Designing a minibinder against ComGE

A long, exposed helix poses a chemical problem for a binder: it must cover greasy side chains along one stretch and accommodate charged and polar ones along the next. The competence protein ComGE from Lactococcus presents such a surface, followed by a region of β-strands. All structures and binding effects described here are a prediction model's estimates, presumably sensible but not measured.

Target sequence, possibly a single domain: MSLLVFFVTVVLEQVIQVKKQTAMENREIEALNVAHMAVDTGEKYLKLNGVEISIEETSTQMTIRESGEVLIVLEKK

Starting binder, 68 residues with a short strand and two helices: EPRIPLSEDGTETLTERTLELQRRRRARLADAALRIISTVSFIAEYGGDGAVRIAESIASLAIDDLLD

Computed backbone of the complex, before any changes:
Amino acid sequence: MSLLVFFVTVVLEQVIQVKKQTAMENREIEALNVAHMAVDTGEKYLKLNGVEISIEETSTQMTIRESGEVLIVLEKK
Amino acid sequence: EPRIPLSEDGTETLTERTLELQRRRRARLADAALRIISTVSFIAEYGGDGAVRIAESIASLAIDDLLD
Repeated sequence: MSLLVFFVTVVLEQVIQVKKQTAMENREIEALNVAHMAVDTGEKYLKLNGVEISIEETSTQMTIRESGEVLIVLEKK
Repeated sequence: EPRIPLSEDGTETLTERTLELQRRRRARLADAALRIISTVSFIAEYGGDGAVRIAESIASLAIDDLLD
């Protein structure tokens, strides 16, 4: 395989992987922004722009879920 | 799944998580740019002048696309 074919392959792979990971992170950041709004307003449930956030609190933890999946678990002091 | 100590209102903890993700995103972009640049250096070591010029042009376009 020529050096240029190898180079193009490496560059394309890097671009594809970065864009894939960035899209995943952008979705998580958007979910965290909606979660921030829910916490700020005291809402246990908030749906905004297709992001659905629910907050479950116990005496020791706050669990924030996006569409049923655990987004983050915060331990109470 | 990392456990993060909750502040009294929780808002500062969520902000710290968001900033961490943004830092990770910036680091990933920098790492990808460095990997592309390193591959150009490899071409410069073993390739001819024409190959280096082509590689530099492609690298510039790829880095511009990543920043877009």

1. The first change, R3H, replaces an arginine in the binder's strand that has no stable target contact. Predicted binding is essentially unchanged, so the starting design remains the current lead. His3 only grazes target Glu57, probably too lightly to matter.

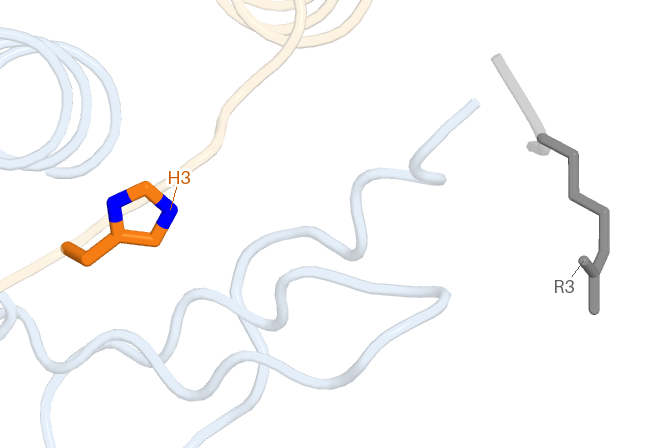
R3H, with the old binder overlaid on the new pose, the old side chain gray and the new one orange; target residues, blue in other close-ups, are too distant to appear. Throughout, dashed lines are the polar contacts of just the one model drawn; the text counts only contacts that most of the models share.

2. E1P alters the binder's first residue, which also lacks a steady partner. The change is predicted to improve binding and is kept. Pro1 rests on target Val70, binder Pro2 forms a backbone hydrogen bond with target Val73, and binder Arg3 reaches target Gln61 and Val73. Proline's rigid, nonpolar ring may help settle the terminus along the target strand.

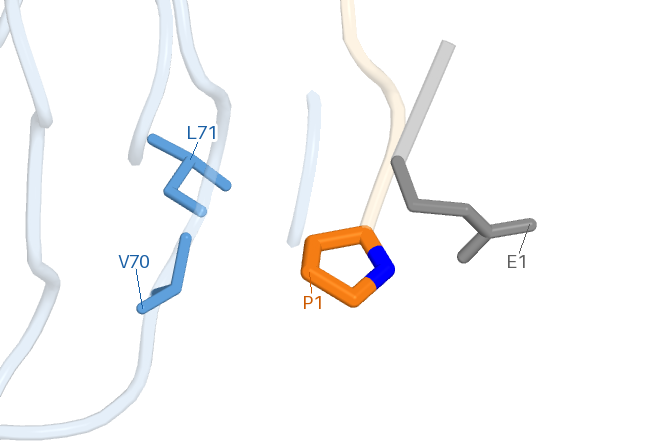
E1P beside target Val70 and Leu71.

3. T18V and L21I come together in the first helix, where Thr18 brushes target Ile29, Leu32 and Asn33, and Leu21 lies against target Glu28 and Ile29. The pair is expected to enhance affinity and joins the current lead. Val18 sits against target Ile29 and Leu32, Ile21 adds contact with target Glu25, and binder Arg25 gains a salt bridge to that glutamate. A better nonpolar fit is plausible, though neither change can be credited alone.

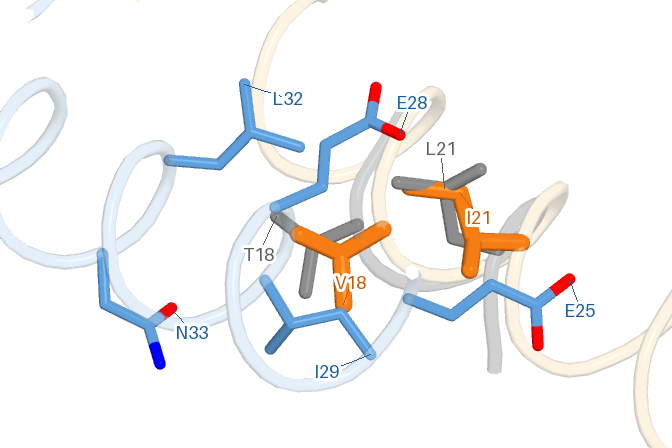
T18V and L21I with target Glu25, Glu28, Ile29, Leu32 and Asn33.

4. In the second helix, I54F enlarges a residue that contacts target Leu4. Expected affinity holds level, and isoleucine stays. The ring meets the same leucine, so its extra bulk seems to add little.

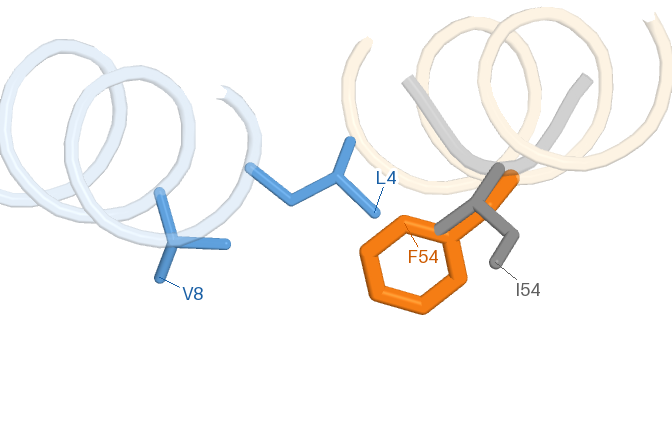
I54F near target Leu4 and Val8.

5. L14R puts a charge where binder Leu14 nestles among target Ala35, His36, Ile64 and Ile72. This step is predicted to impair binding and is dropped. Arg14 hydrogen-bonds to target His36 and touches Leu32, but gives up the alanine and both isoleucines. A polar bond apparently cannot replace hydrophobic packing between the target's helix and strands.

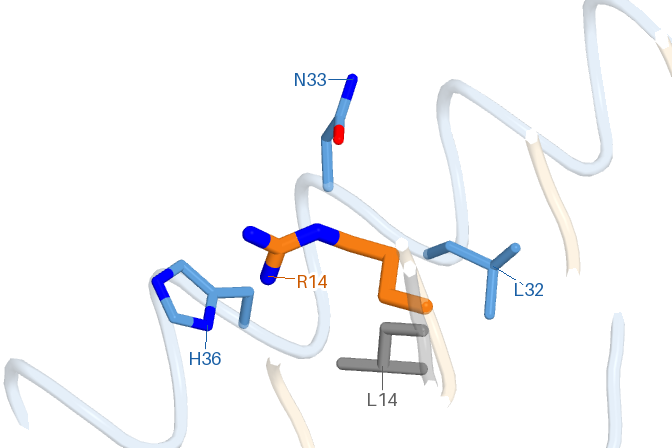
L14R with target Leu32, Asn33 and His36, the old binder overlaid on the new pose.

6. Y46E replaces a first-helix tyrosine that skims target Leu3. No real shift in binding is predicted, and Tyr46 stays. Glutamate makes the same marginal contact, suggesting a peripheral position.

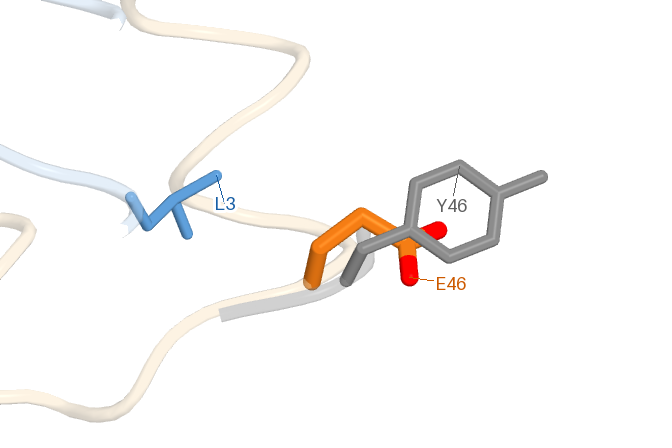
Y46E beside target Leu3.

7. S7A and E8S alter binder loop residues with no lasting target contact. Affinity is expected to stay about the same, and neither is kept. The new residues likewise find no partner.

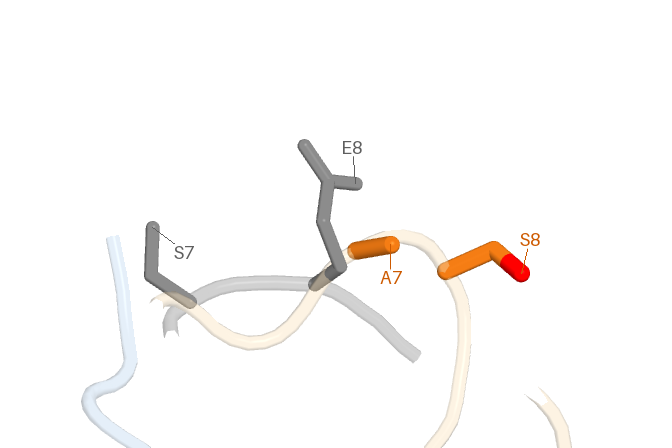
S7A and E8S, the old binder overlaid on the new pose, with no target residue near enough to draw.

8. This step combines L14A, I21G, I36V and A55P. Binder Leu14 spans the target's helix and strands, Ile21 covers target Ile29 and nearby glutamates, Ile36 meets target Val11 and Gln14, and Ala55 meets target Phe7. The set is expected to reduce affinity sharply and is discarded. No reliable bound arrangement emerges. Smaller side chains probably remove packing while glycine and proline destabilize the helices, but these effects cannot be separated.

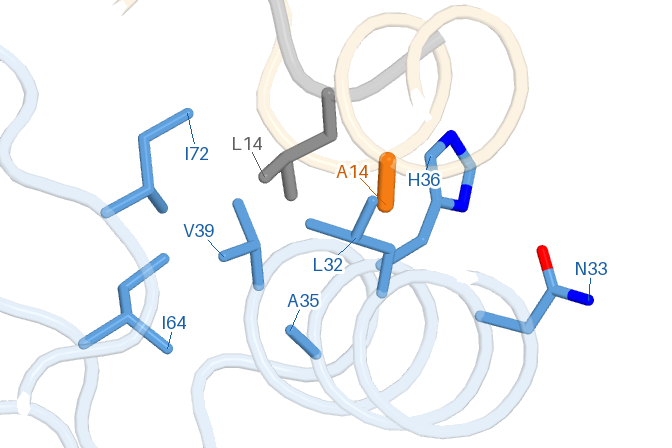
L14A overlaid on the earlier design's pose, among target residues including Ala35, His36, Ile64 and Ile72.

9. I21E changes the residue lying on target Glu25, Glu28 and Ile29, while A59F enlarges a second-helix residue just reaching target Phe7. Together they are predicted to impair binding severely, and the current lead stands. The binder cannot be placed with confidence. Repulsion between glutamates and crowding by the new ring are both possible causes.

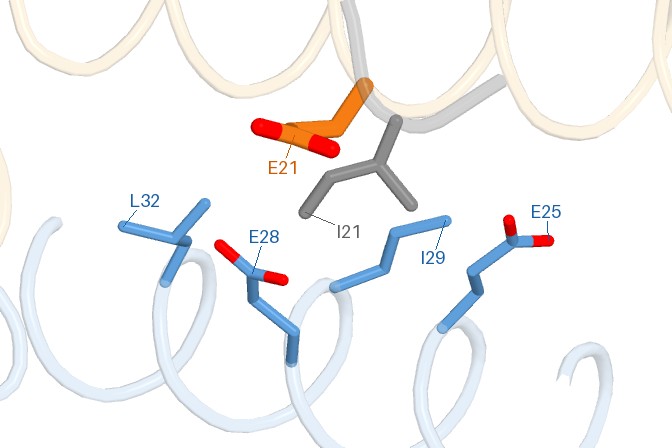
I21E with target Glu25, Glu28, Ile29 and Leu32.

10. T13V swaps a hydroxyl for a methyl on a first-helix residue lightly touching target Leu74. Predicted binding scarcely moves, so threonine remains. Valine sits more fully against that leucine, to no evident advantage.

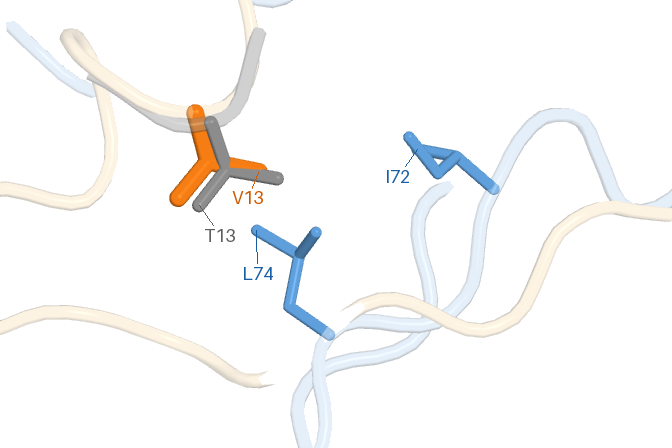
T13V near target Ile72 and Leu74.

11. P5N replaces a strand proline that grazes target Glu75, and I21H replaces the isoleucine over target Glu25, Glu28 and Ile29. The combination is expected to reduce affinity greatly and is set aside. His21 hydrogen-bonds to target Glu28, but Asn5 has no steady partner. Binder Leu6 loses its backbone bond to target Glu75, and binder Arg25 its salt bridge to target Glu25. Weakened strand pairing, a poorer helix fit, or both may be responsible.

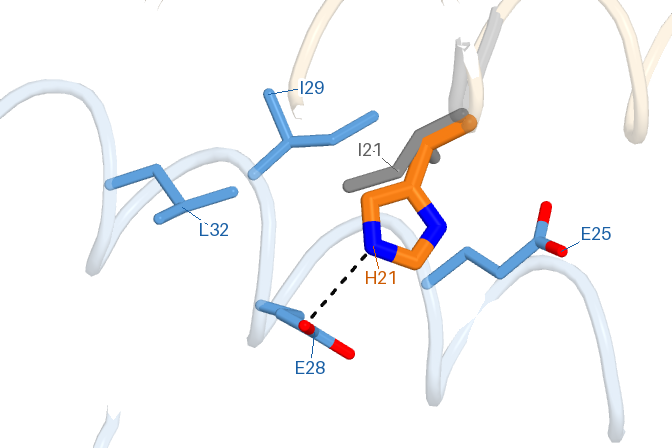
I21H with target Glu25, Glu28, Ile29 and Leu32.

12. A51S adds a hydroxyl to a second-helix residue at the edge of target Leu4. The predicted effect is neutral, and alanine stays. Serine contacts the leucine more fully, while the salt bridge from binder Arg25 to target Glu25 lapses.

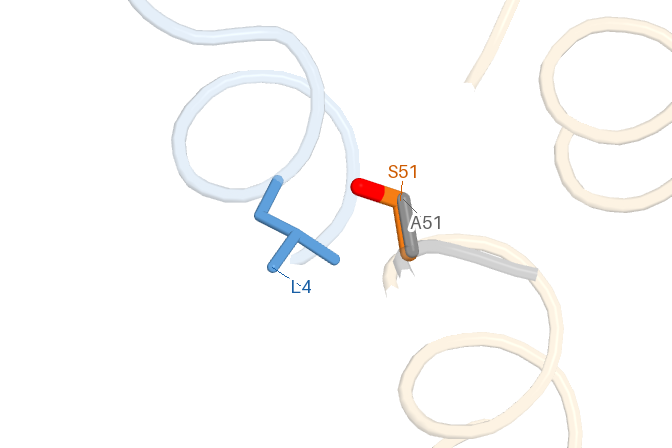
A51S beside target Leu4.

13. Early in the first helix, T11V changes a threonine resting on target His36, Val39 and Asp40. Expected affinity is about the same, leaving the current lead in place. The similarly shaped valine keeps these contacts, so the hydroxyl seems dispensable.

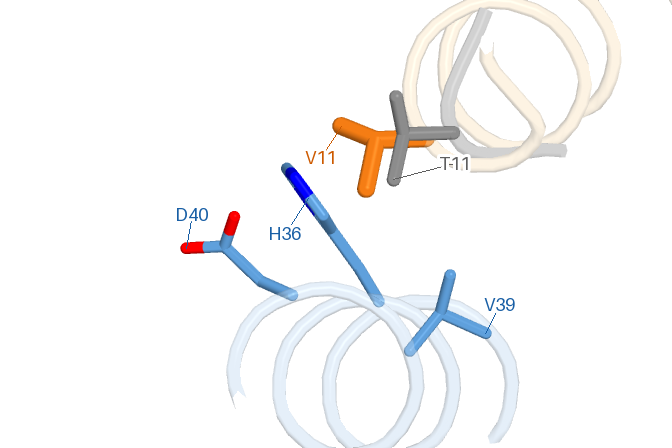
T11V with target His36, Val39 and Asp40.

14. T11G removes that same side chain from target His36, Val39 and Asp40. This is predicted to improve binding and is carried forward. Gly11 only brushes those residues, and binder Arg25 gains packing against target Glu25. The local contacts do not explain the gain. Glycine may relieve crowding or allow a backbone shape that β-branched threonine and valine both resist.

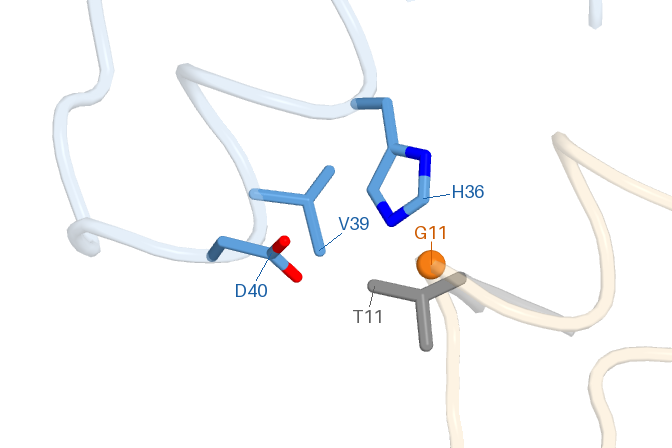
T11G with target His36, Val39 and Asp40.

15. R35I and I36S alter first-helix neighbors that both contact target Gln14, with Ile36 also covering target Val11. The step is expected to reduce affinity and is not kept. Ile35 retains its contact, but Ser36 hardly reaches target Val11, and contacts shift elsewhere along the helix. Lost hydrophobic cover at position 36 is a likely cause, though it is not isolated.

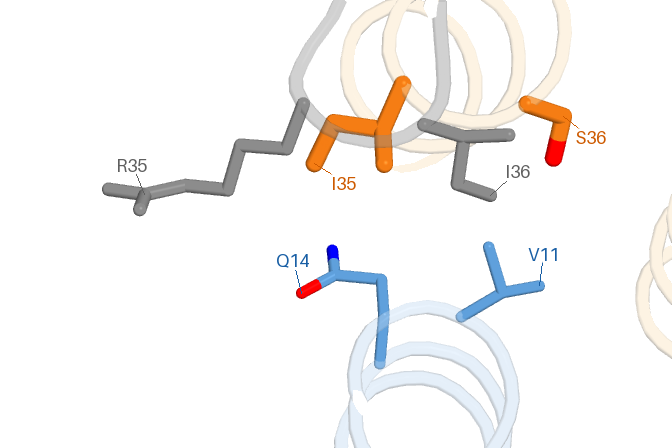
R35I and I36S with target Val11 and Gln14.

16. R35V replaces the arginine on target Gln14, and V40T a valine on target Phe7. Predicted to improve binding, both enter the current lead. Val35 still meets the glutamine while Thr40 loosens its contact with the ring, so the contacts offer no clear explanation. Tolerance of a branched nonpolar residue at position 35 does strengthen the suspicion against I36S in the previous step.

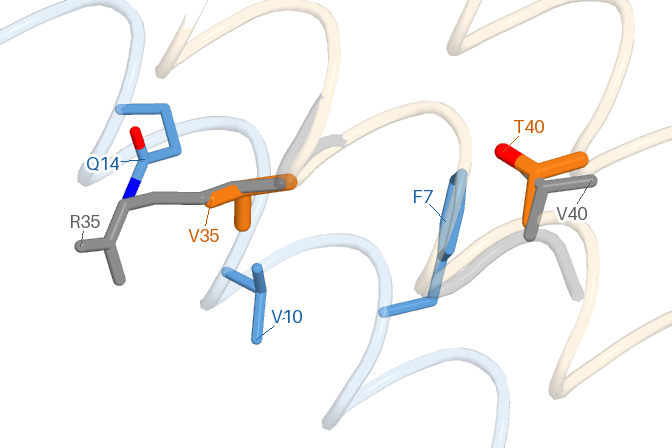
R35V and V40T with target Phe7, Val10 and Gln14.

17. I4V, L29I, T39A and D65L span the binder. Ile4 touches target Ile72 and pairs its backbone with target Val73 and Glu75, while Leu29 skims target Val18. Thr39 lies on target Phe7 and Val10, and Asp65 makes a salt bridge and a backbone hydrogen bond to target Lys19. The set is expected to enhance affinity and is adopted. Val4 and Ile29 preserve the earlier contacts, Ala39 keeps only target Phe7, and Leu65 keeps only the backbone bond. No new contact accounts for the gain. Alanine and leucine favor helices more than threonine and aspartate do, which may help, but no single change is isolated.

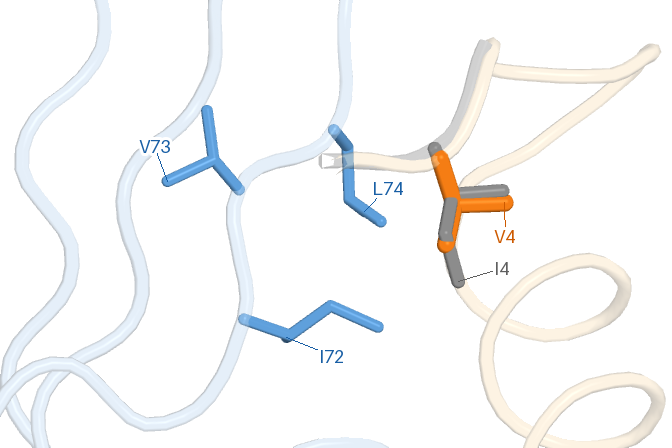
I4V beside target Ile72, Val73 and Leu74.

The design from step 17 is the best overall, carrying E1P, I4V, T11G, T18V, L21I, L29I, R35V, T39A, V40T and D65L. It is predicted to bind far better than the starting design, and its interface is modelled with confidence.

Final sequence: PPRVPLSEDGGETLTERVLEIQRRRRARIADAALVIISATSFIAEYGGDGAVRIAESIASLAIDLLLD

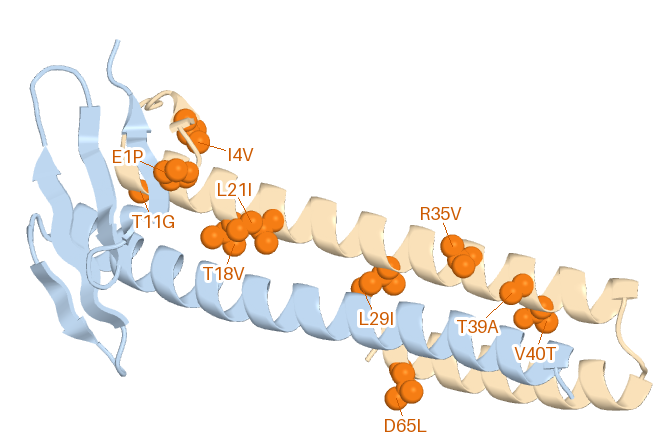
The final complex, with the target pale blue, the binder pale orange and side chains that differ from the start as orange spheres.

The predictions favor a binder that pairs with the target's strand and covers its long helix. At the strand, they favor proline at binder position 1 against target Val70, with backbone bonds from positions 2, 4 and 6 to target Val73 and Glu75. Along the helix, they favor aliphatic side chains: Leu14 between the target's helix and strands, Val18 and Ile21 around target Ile29, and Ile36 on target Val11. In the final model, binder Arg17, Arg25 and Arg28 complement target Glu25 and Glu28, while binder Ala39, Ile43, Ala55 and Ile58 surround target Phe7. Position 11 fares best as glycine among the residues tried.

The predictions argue against arginine at position 14. Less certainly, because the changes come in groups, they disfavor glycine or polar residues at 21, serine at 36, proline within the second helix, a bulky ring at 59 and disruption of the strand pairing. Closer contact alone at the margins, as at positions 13 and 51, is expected to bring little.